# Side-chain changes in a minibinder against a DUF86 domain-containing protein

The target is a DUF86 domain-containing protein from Pseudomonadota.

Target sequence: MSAPRLPDYLEHMAQAASDACTFVDGLDKAAFLSDRRTQQAVVMSLIILGEAATKVMDAHPDFAQAHSAVPWRGMRGMRNRIAHGYFDINLDVVWDTVQIALPELLRQLPVLCRAVQIGSGQDDLPGAASG

Starting binder sequence: GKSKEEKKKELEKEIEELIDQIGYLFFTNIPPPKLGGKLFNELIAGVENKDEKIQELKIEIFAKYSPEAKKKLEETVKKLIEVLEKLEKV

Structure prediction before any mutation:
């Protein structure tokens, strides 16, 4: 039950990044800067993204190191920055993150998910039989 | 007071937090995540190797993407170097 958590963490990262992009879909920057509800939803998604990235780094450090082009420390740093200074968050930076960085991350994540699925889907794993 | 082991763990935690702050700056200010990640890794390696020319070069490249964040990056890197030096003395 607890052993193969890496696929869950990667899925949480993908969902959070996708949610943030969806929440701003159809908005320009001025609209985003005026929309407090959307800002809060996006910030929550960034926190979830950073939490999931932290789980990967903590529980699967060799995997994170093998995929060092993914900005693991940057995402953890982002979550930590939000936790320390939520009311001082730079919304221009949040906007740029969602518009530019997250779409690239979403292109990377399916490759990582497939790599984990191949490694974790071996038939000789005891937990795989219980399905 | 504190044991050498406790002091080391406190400094190591501070180092990790500073590296994460630098990572955050690259992630949020250099839009292509692969490029930002590469430049971040190279800067951290330059810090670890005490290579001042590499440190300066990567900070200048960062500044081309975000001139307004250059000072924050410089301050955070300087602090990281100071804490690393403290750890060496423990």
């Amino acid at each position: 039950m607890s052993a193969p958590r890496l696929p869950d963490y990667l899925e949480h990262m993908a969902q959070a990044a996708s949610d943030a992009c969806t929440f701003v879909d159809g908005l320009d920057k001025a609209a985003f800067l005026s929309d407090r509800r959307t800002q809060q939803a996006v910030v929550m998604s960034l926190i979830i993204l950073g939490e999931a990235a932290t789980k990967v780094m903590d529980a699967h450090p060799d995997f994170a190191q093998a995929h060092s082009a993914v900005p693991w420390r940057g995402m953890r740093g982002m979550r930590n920055r939000i936790a320390h200074g939520y009311f001082d968050i730079n919304l221009d930076v949040v906007w740029d993150t969602v518009q530019i960085a997250l779409p690239e991350l979403l292109r990377q994540l399916p490759v990582l998910c497939r790599a984990v699925q191949i490694g974790s889907g071996q038939d000789d794993l005891p937990g795989a039989a219980s399905g | 007071g504190k044991s050498k082991e406790e002091k080391k763990k406190e400094l190591e935690k501070e180092i990790e937090e500073l590296i994460d702050q630098i990572g955050y700056l690259f992630f949020t200010n250099i839009p292509p995540p692969k490029l930002g990640g590469k430049l971040f890794n190279e800067l951290i390696a330059g810090v670890e190797n005490k290579d001042e020319k590499i440190q300066e070069l990567k900070i200048e490249i960062f500044a081309k993407y975000s001139p307004e964040a250059k000072k924050k990056l410089e301050e955070t890197v300087k602090k990281l170097i100071e804490v690393l030096e403290k750890l060496e003395k423990v």

All structures and binding effects described here are predicted by computation, and none is measured in a laboratory.

## D20M

What happens when methionine replaces the binder's D20, a helix 1 residue that forms salt bridges with target R73 and R76 and rests against R76?

Predicted binding is greatly reduced, so the starting design remains the incumbent, the best design so far. The variant cannot be placed reliably on the target. A likely reason is that neutral methionine cannot pair with the positively charged arginines as aspartate does.

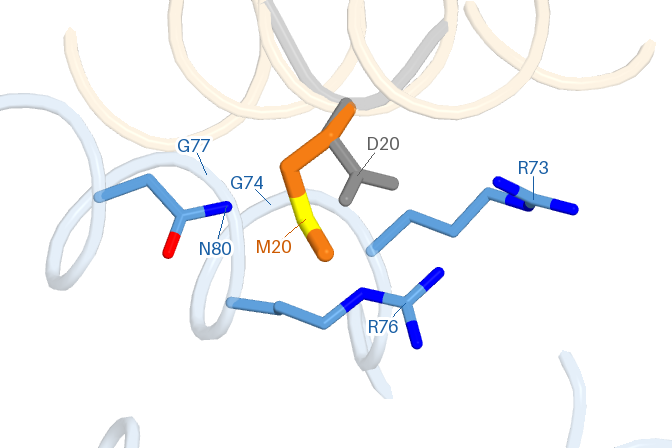
D20M overlaid on the earlier design's pose, with the old side chain gray, the new one orange and target residues, including R73 and R76, blue. Here and below, any dashes link polar atoms that lie close in one sampled model; the description keeps to bonds found in a majority of the models.

## F40I

The binder's F40, in helix 2, lies against target R73. How does isoleucine fare in its place?

The change is predicted to impair binding and is dropped. No dependable bound arrangement emerges. A flat aromatic ring can lie along an arginine and interact with its charge, which the smaller, branched isoleucine probably cannot reproduce.

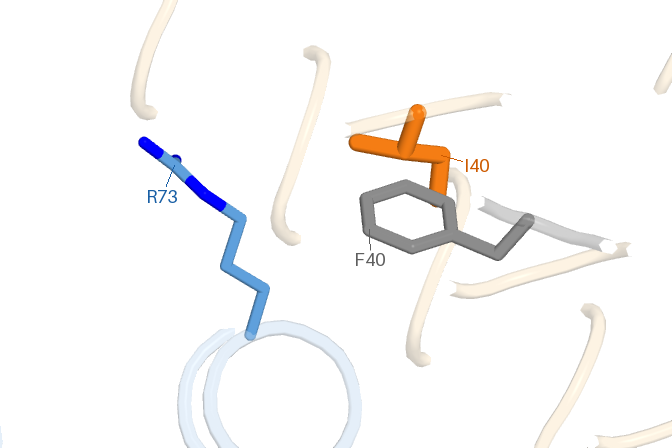
F40I overlaid on the earlier design's pose, beside target R73.

## N41D

What comes of putting aspartate in place of the binder's N41, a helix 2 residue that only grazes target S68?

The predicted effect is negative, and N41 stays. The variant's position on the target is uncertain, and so faint a contact does little to explain the result. Trading an amide that can donate hydrogen bonds for a charged acceptor may suit this target loop poorly.

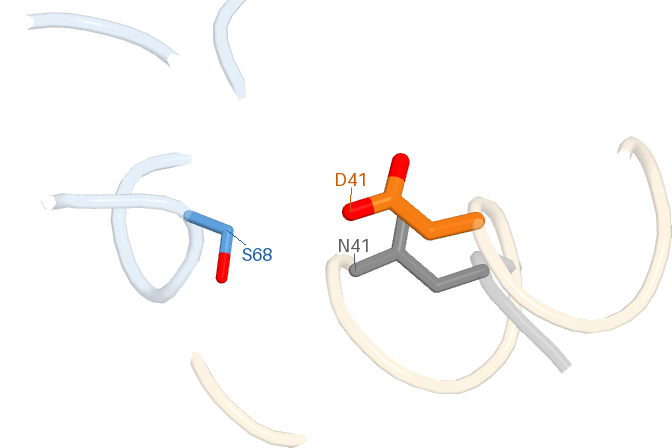
N41D beside target S68.

## F27W

In binder helix 1, F27 sits among target P71, G74, M75, M78, T97 and A101. What does tryptophan do there?

Predicted binding is improved, and this variant becomes the incumbent. W27 keeps those neighbors and also reaches target L102, while binder K34 loses touch with target Q108. The larger ring probably fills this mostly nonpolar pocket more completely, with the target's small G74 and A101 leaving room for it.

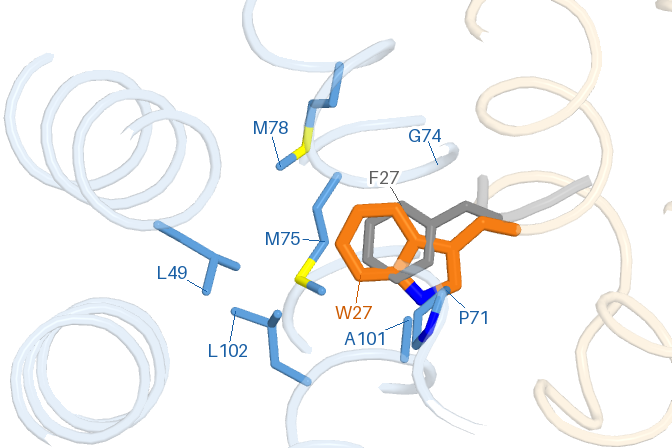
F27W among target residues including P71, G74, M75, M78, A101 and L102.

## D20Q

With W27 in place, how does glutamine compare with the binder's D20, which still pairs with target R73 and R76?

Predicted binding is sharply reduced, and the incumbent stands. The model finds no trustworthy placement for the variant. Glutamine can form hydrogen bonds but carries no charge, which suggests that polarity alone is not enough beside these arginines.

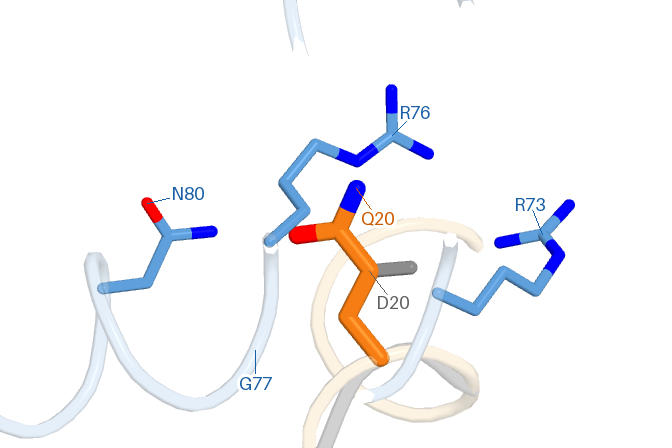
D20Q overlaid on the earlier design's pose, with target R73, R76, G77 and N80.

## K72E

K72, in binder helix 4, has no lasting contact with the target. What follows when glutamate reverses its charge?

The predicted effect is strongly positive, and K72E joins F27W in the incumbent. E72 forms a salt bridge with target R81, and binder Y24 gains a hydrogen bond to the same arginine. The likely explanation is that an attracting charge replaces one that R81 would repel, perhaps also steadying the arginine beside Y24.

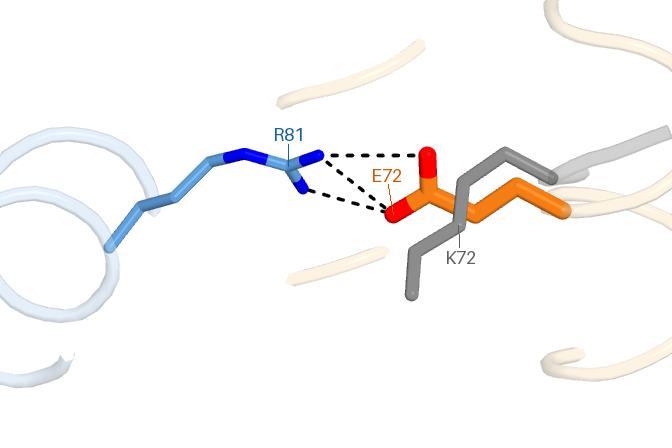
K72E beside target R81.

## K34Q

In the incumbent, K34 of binder helix 2 makes no consistent contact with the target. What is the effect of glutamine here?

Predicted binding is essentially unchanged, so K34 is retained. Q34 lies against target E104 and forms a hydrogen bond with it, yet these contacts bring no clear benefit. An exposed hydrogen bond may be worth little more than the bonds to water that it replaces.

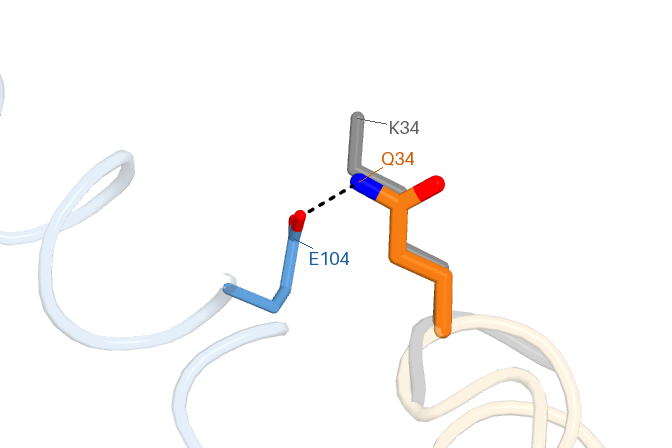
K34Q beside target E104.

## G37T

The binder's G37, in helix 2, has no side chain and no persistent target contact. What happens when it becomes threonine?

This change is predicted to improve binding and is carried forward with F27W and K72E. T37 nestles against A69 and P71 in a target loop. Nearby, binder K34 gains a backbone hydrogen bond to target E104, and binder N41 gains a hydrogen bond to the backbone of target S68. Threonine plausibly fills a gap and helps helix 2 settle against the target.

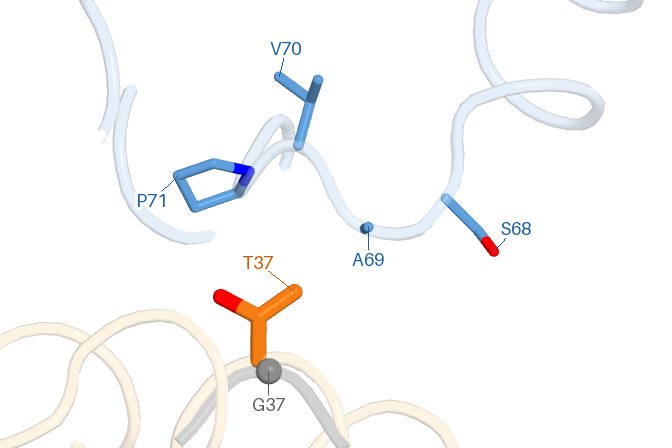
G37T with target S68, A69, V70 and P71.

## F40Y

Binder F40 still leans on target R73. What does adding a hydroxyl to its ring, making tyrosine, do?

Predicted binding is reduced, and the incumbent keeps F40. Y40 also lies against R73, but the backbone hydrogen bond between binder K34 and target E104 disappears. Accommodating the hydroxyl may shift helix 2 a little. Together with F40I, this suggests a site best matched by an unsubstituted aromatic ring.

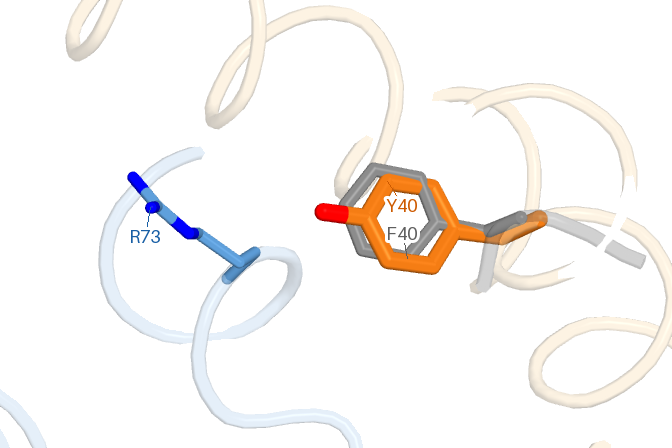
F40Y beside target R73.

## Y24H

Y24, in binder helix 1, covers target G77, M78 and R81. How does histidine serve at this position?

The predicted effect is strongly negative, and the variant is set aside. H24 touches the same residues and target G74 as well, so the contacts alone do not explain the loss. Its smaller, more polar ring may cover this stretch of target helix less effectively.

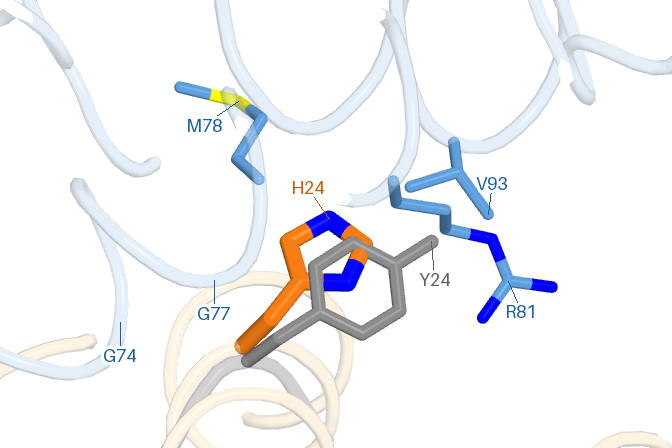
Y24H with target G74, G77, M78, R81 and V93.

## D20P

Binder D20 now has a hydrogen bond to target N80 alongside its salt bridges with R73 and R76. What if it becomes proline?

The change is predicted to impair binding severely, and D20 stays. P20 still touches target R76, but the salt bridges and the hydrogen bond are gone. Loss of the negative charge is again the probable cause. Proline also lacks a backbone amide hydrogen and may distort helix 1.

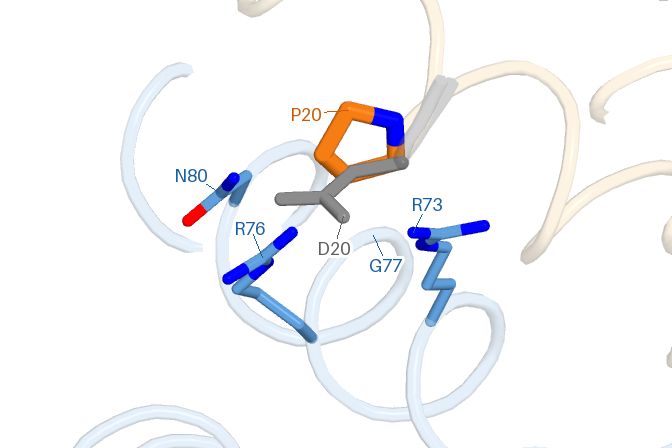
D20P with target R73, R76, G77 and N80.

## Y24W

What results when tryptophan replaces the binder's Y24 over target G77, M78 and R81?

Predicted binding is greatly reduced, leaving the incumbent as it is. W24 keeps target M78 and R81, leaves G77, reaches G74 and V93, and forms a hydrogen bond with T97. Its binder neighbors rearrange too: W27 loses target G74, T28 moves from target V93 to T97, and D20 presses against target R73 and G77. The bulkier ring seems to disturb the surrounding fit at a cost that the new contacts do not repay.

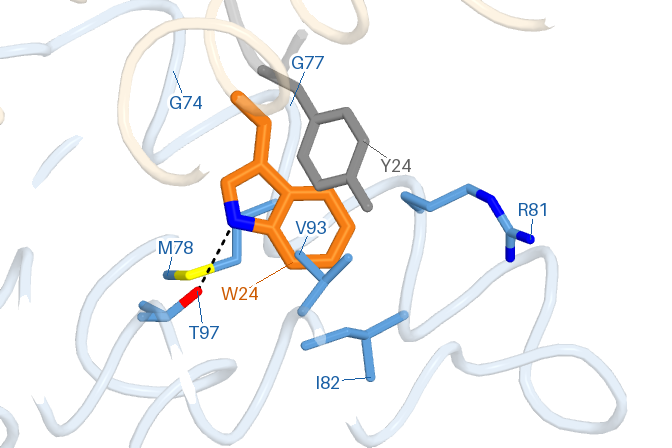
Y24W among target residues including G74, G77, M78, R81, V93 and T97.

## Y24N

How does asparagine compare with the binder's Y24, whose ring rests on target G77, M78 and R81?

The predicted effect is negative by a wide margin, and Y24 is kept. The variant has no well-defined bound position. Asparagine is probably too short and polar to cover this surface. With histidine and tryptophan also faring poorly, the site appears to depend on tyrosine's particular size and shape, and possibly its hydroxyl.

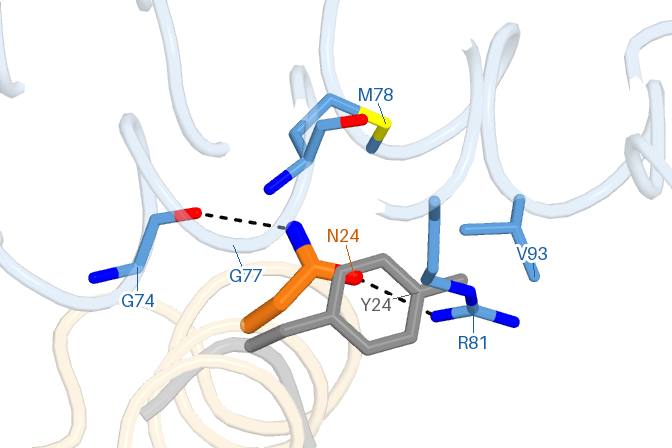
Y24N with target G74, G77, M78, R81 and V93.

## E72R

The binder's E72 reaches from helix 4 to form a salt bridge with target R81. What happens with arginine there?

Predicted binding is sharply reduced, so the incumbent retains E72. R72 makes no stable contact with the target, just like the starting lysine. Both positive side chains fall far behind glutamate, which supports the inference that charge pairing with R81 is what matters here.

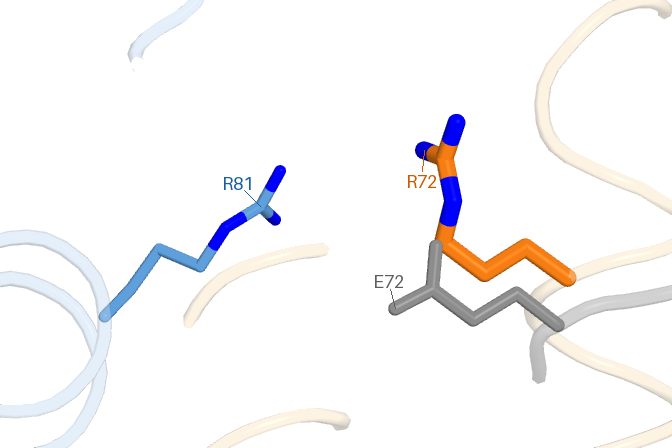
E72R beside target R81.

## D20R

What is the effect of arginine in place of binder D20, the partner of target R73, R76 and N80?

It is predicted to impair binding greatly and is not adopted. The prediction does not settle on a reliable complex. The change removes the negative charge and would put a long, positive side chain beside the target's arginines, so repulsion probably adds to the loss of the salt bridges.

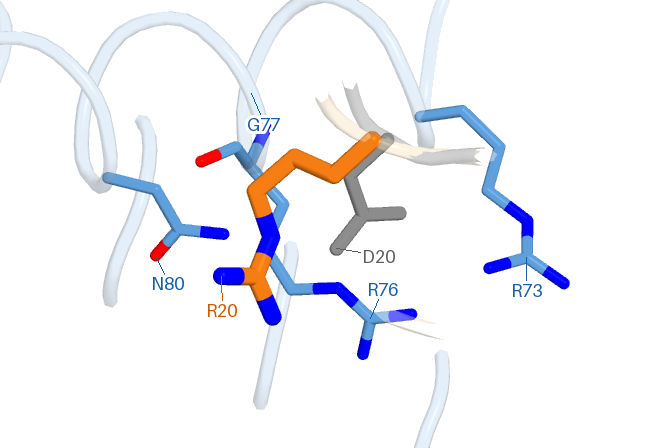
D20R overlaid on the earlier design's pose, with target R73, R76, G77 and N80.

## D20L

How does leucine fare in place of binder D20, with its salt bridges to target R73 and R76 and its hydrogen bond to N80?

The predicted effect is strongly negative, and the incumbent stands. L20 only brushes target R76, G77 and N80. Binder E16 also loses its salt bridges with target R73 and R76, and binder K34 loses its backbone hydrogen bond to target E104. Leucine suits helices well, so the missing charge is the likelier cause, and D20 may help hold other contacts in place.

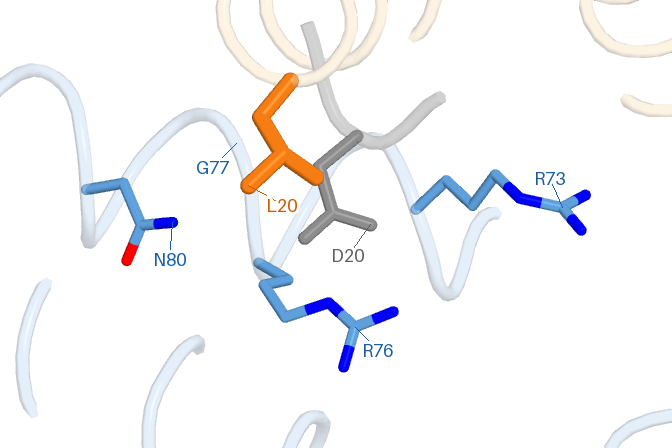
D20L with target R73, R76, G77 and N80.

## The final design

The best design in the series carries F27W+G37T+K72E, and its predicted binding is greatly improved over the start. Its interface is modelled with confidence.

Final binder sequence: GKSKEEKKKELEKEIEELIDQIGYLFWTNIPPPKLGTKLFNELIAGVENKDEKIQELKIEIFAKYSPEAKKELEETVKKLIEVLEKLEKV

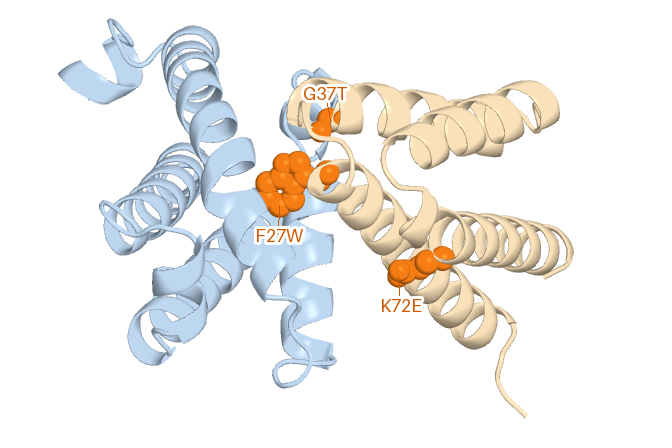
The whole final complex, with the target pale blue, the binder pale orange and the side chains that differ from the start as orange spheres.

## What does this target want from a binder?

The predictions favor negative side chains facing the target's arginines. Binder D20 pairs with target R73 and R76, as does binder E16, and binder E72 pairs with target R81. Methionine, glutamine, proline, arginine and leucine at position 20 all greatly reduce predicted binding, and positive side chains at 72 are strongly disfavored.

They also favor aromatic rings matched to each site: tryptophan at binder position 27 for the pocket around target M75, A101 and L102, tyrosine at 24 over target G77, M78 and R81, and phenylalanine at 40 against target R73. Histidine, asparagine and tryptophan at 24, and isoleucine and tyrosine at 40, are predicted to impair binding.

Along the target loop from S68 to P71, the predictions prefer threonine to glycine at binder position 37 and asparagine to aspartate at 41. Position 34 accepts lysine or glutamine about equally. Added contacts alone do not ensure better predicted binding, as K34Q and Y24W show. The favored changes complement a target charge or appear to fill available space while leaving the central contacts intact.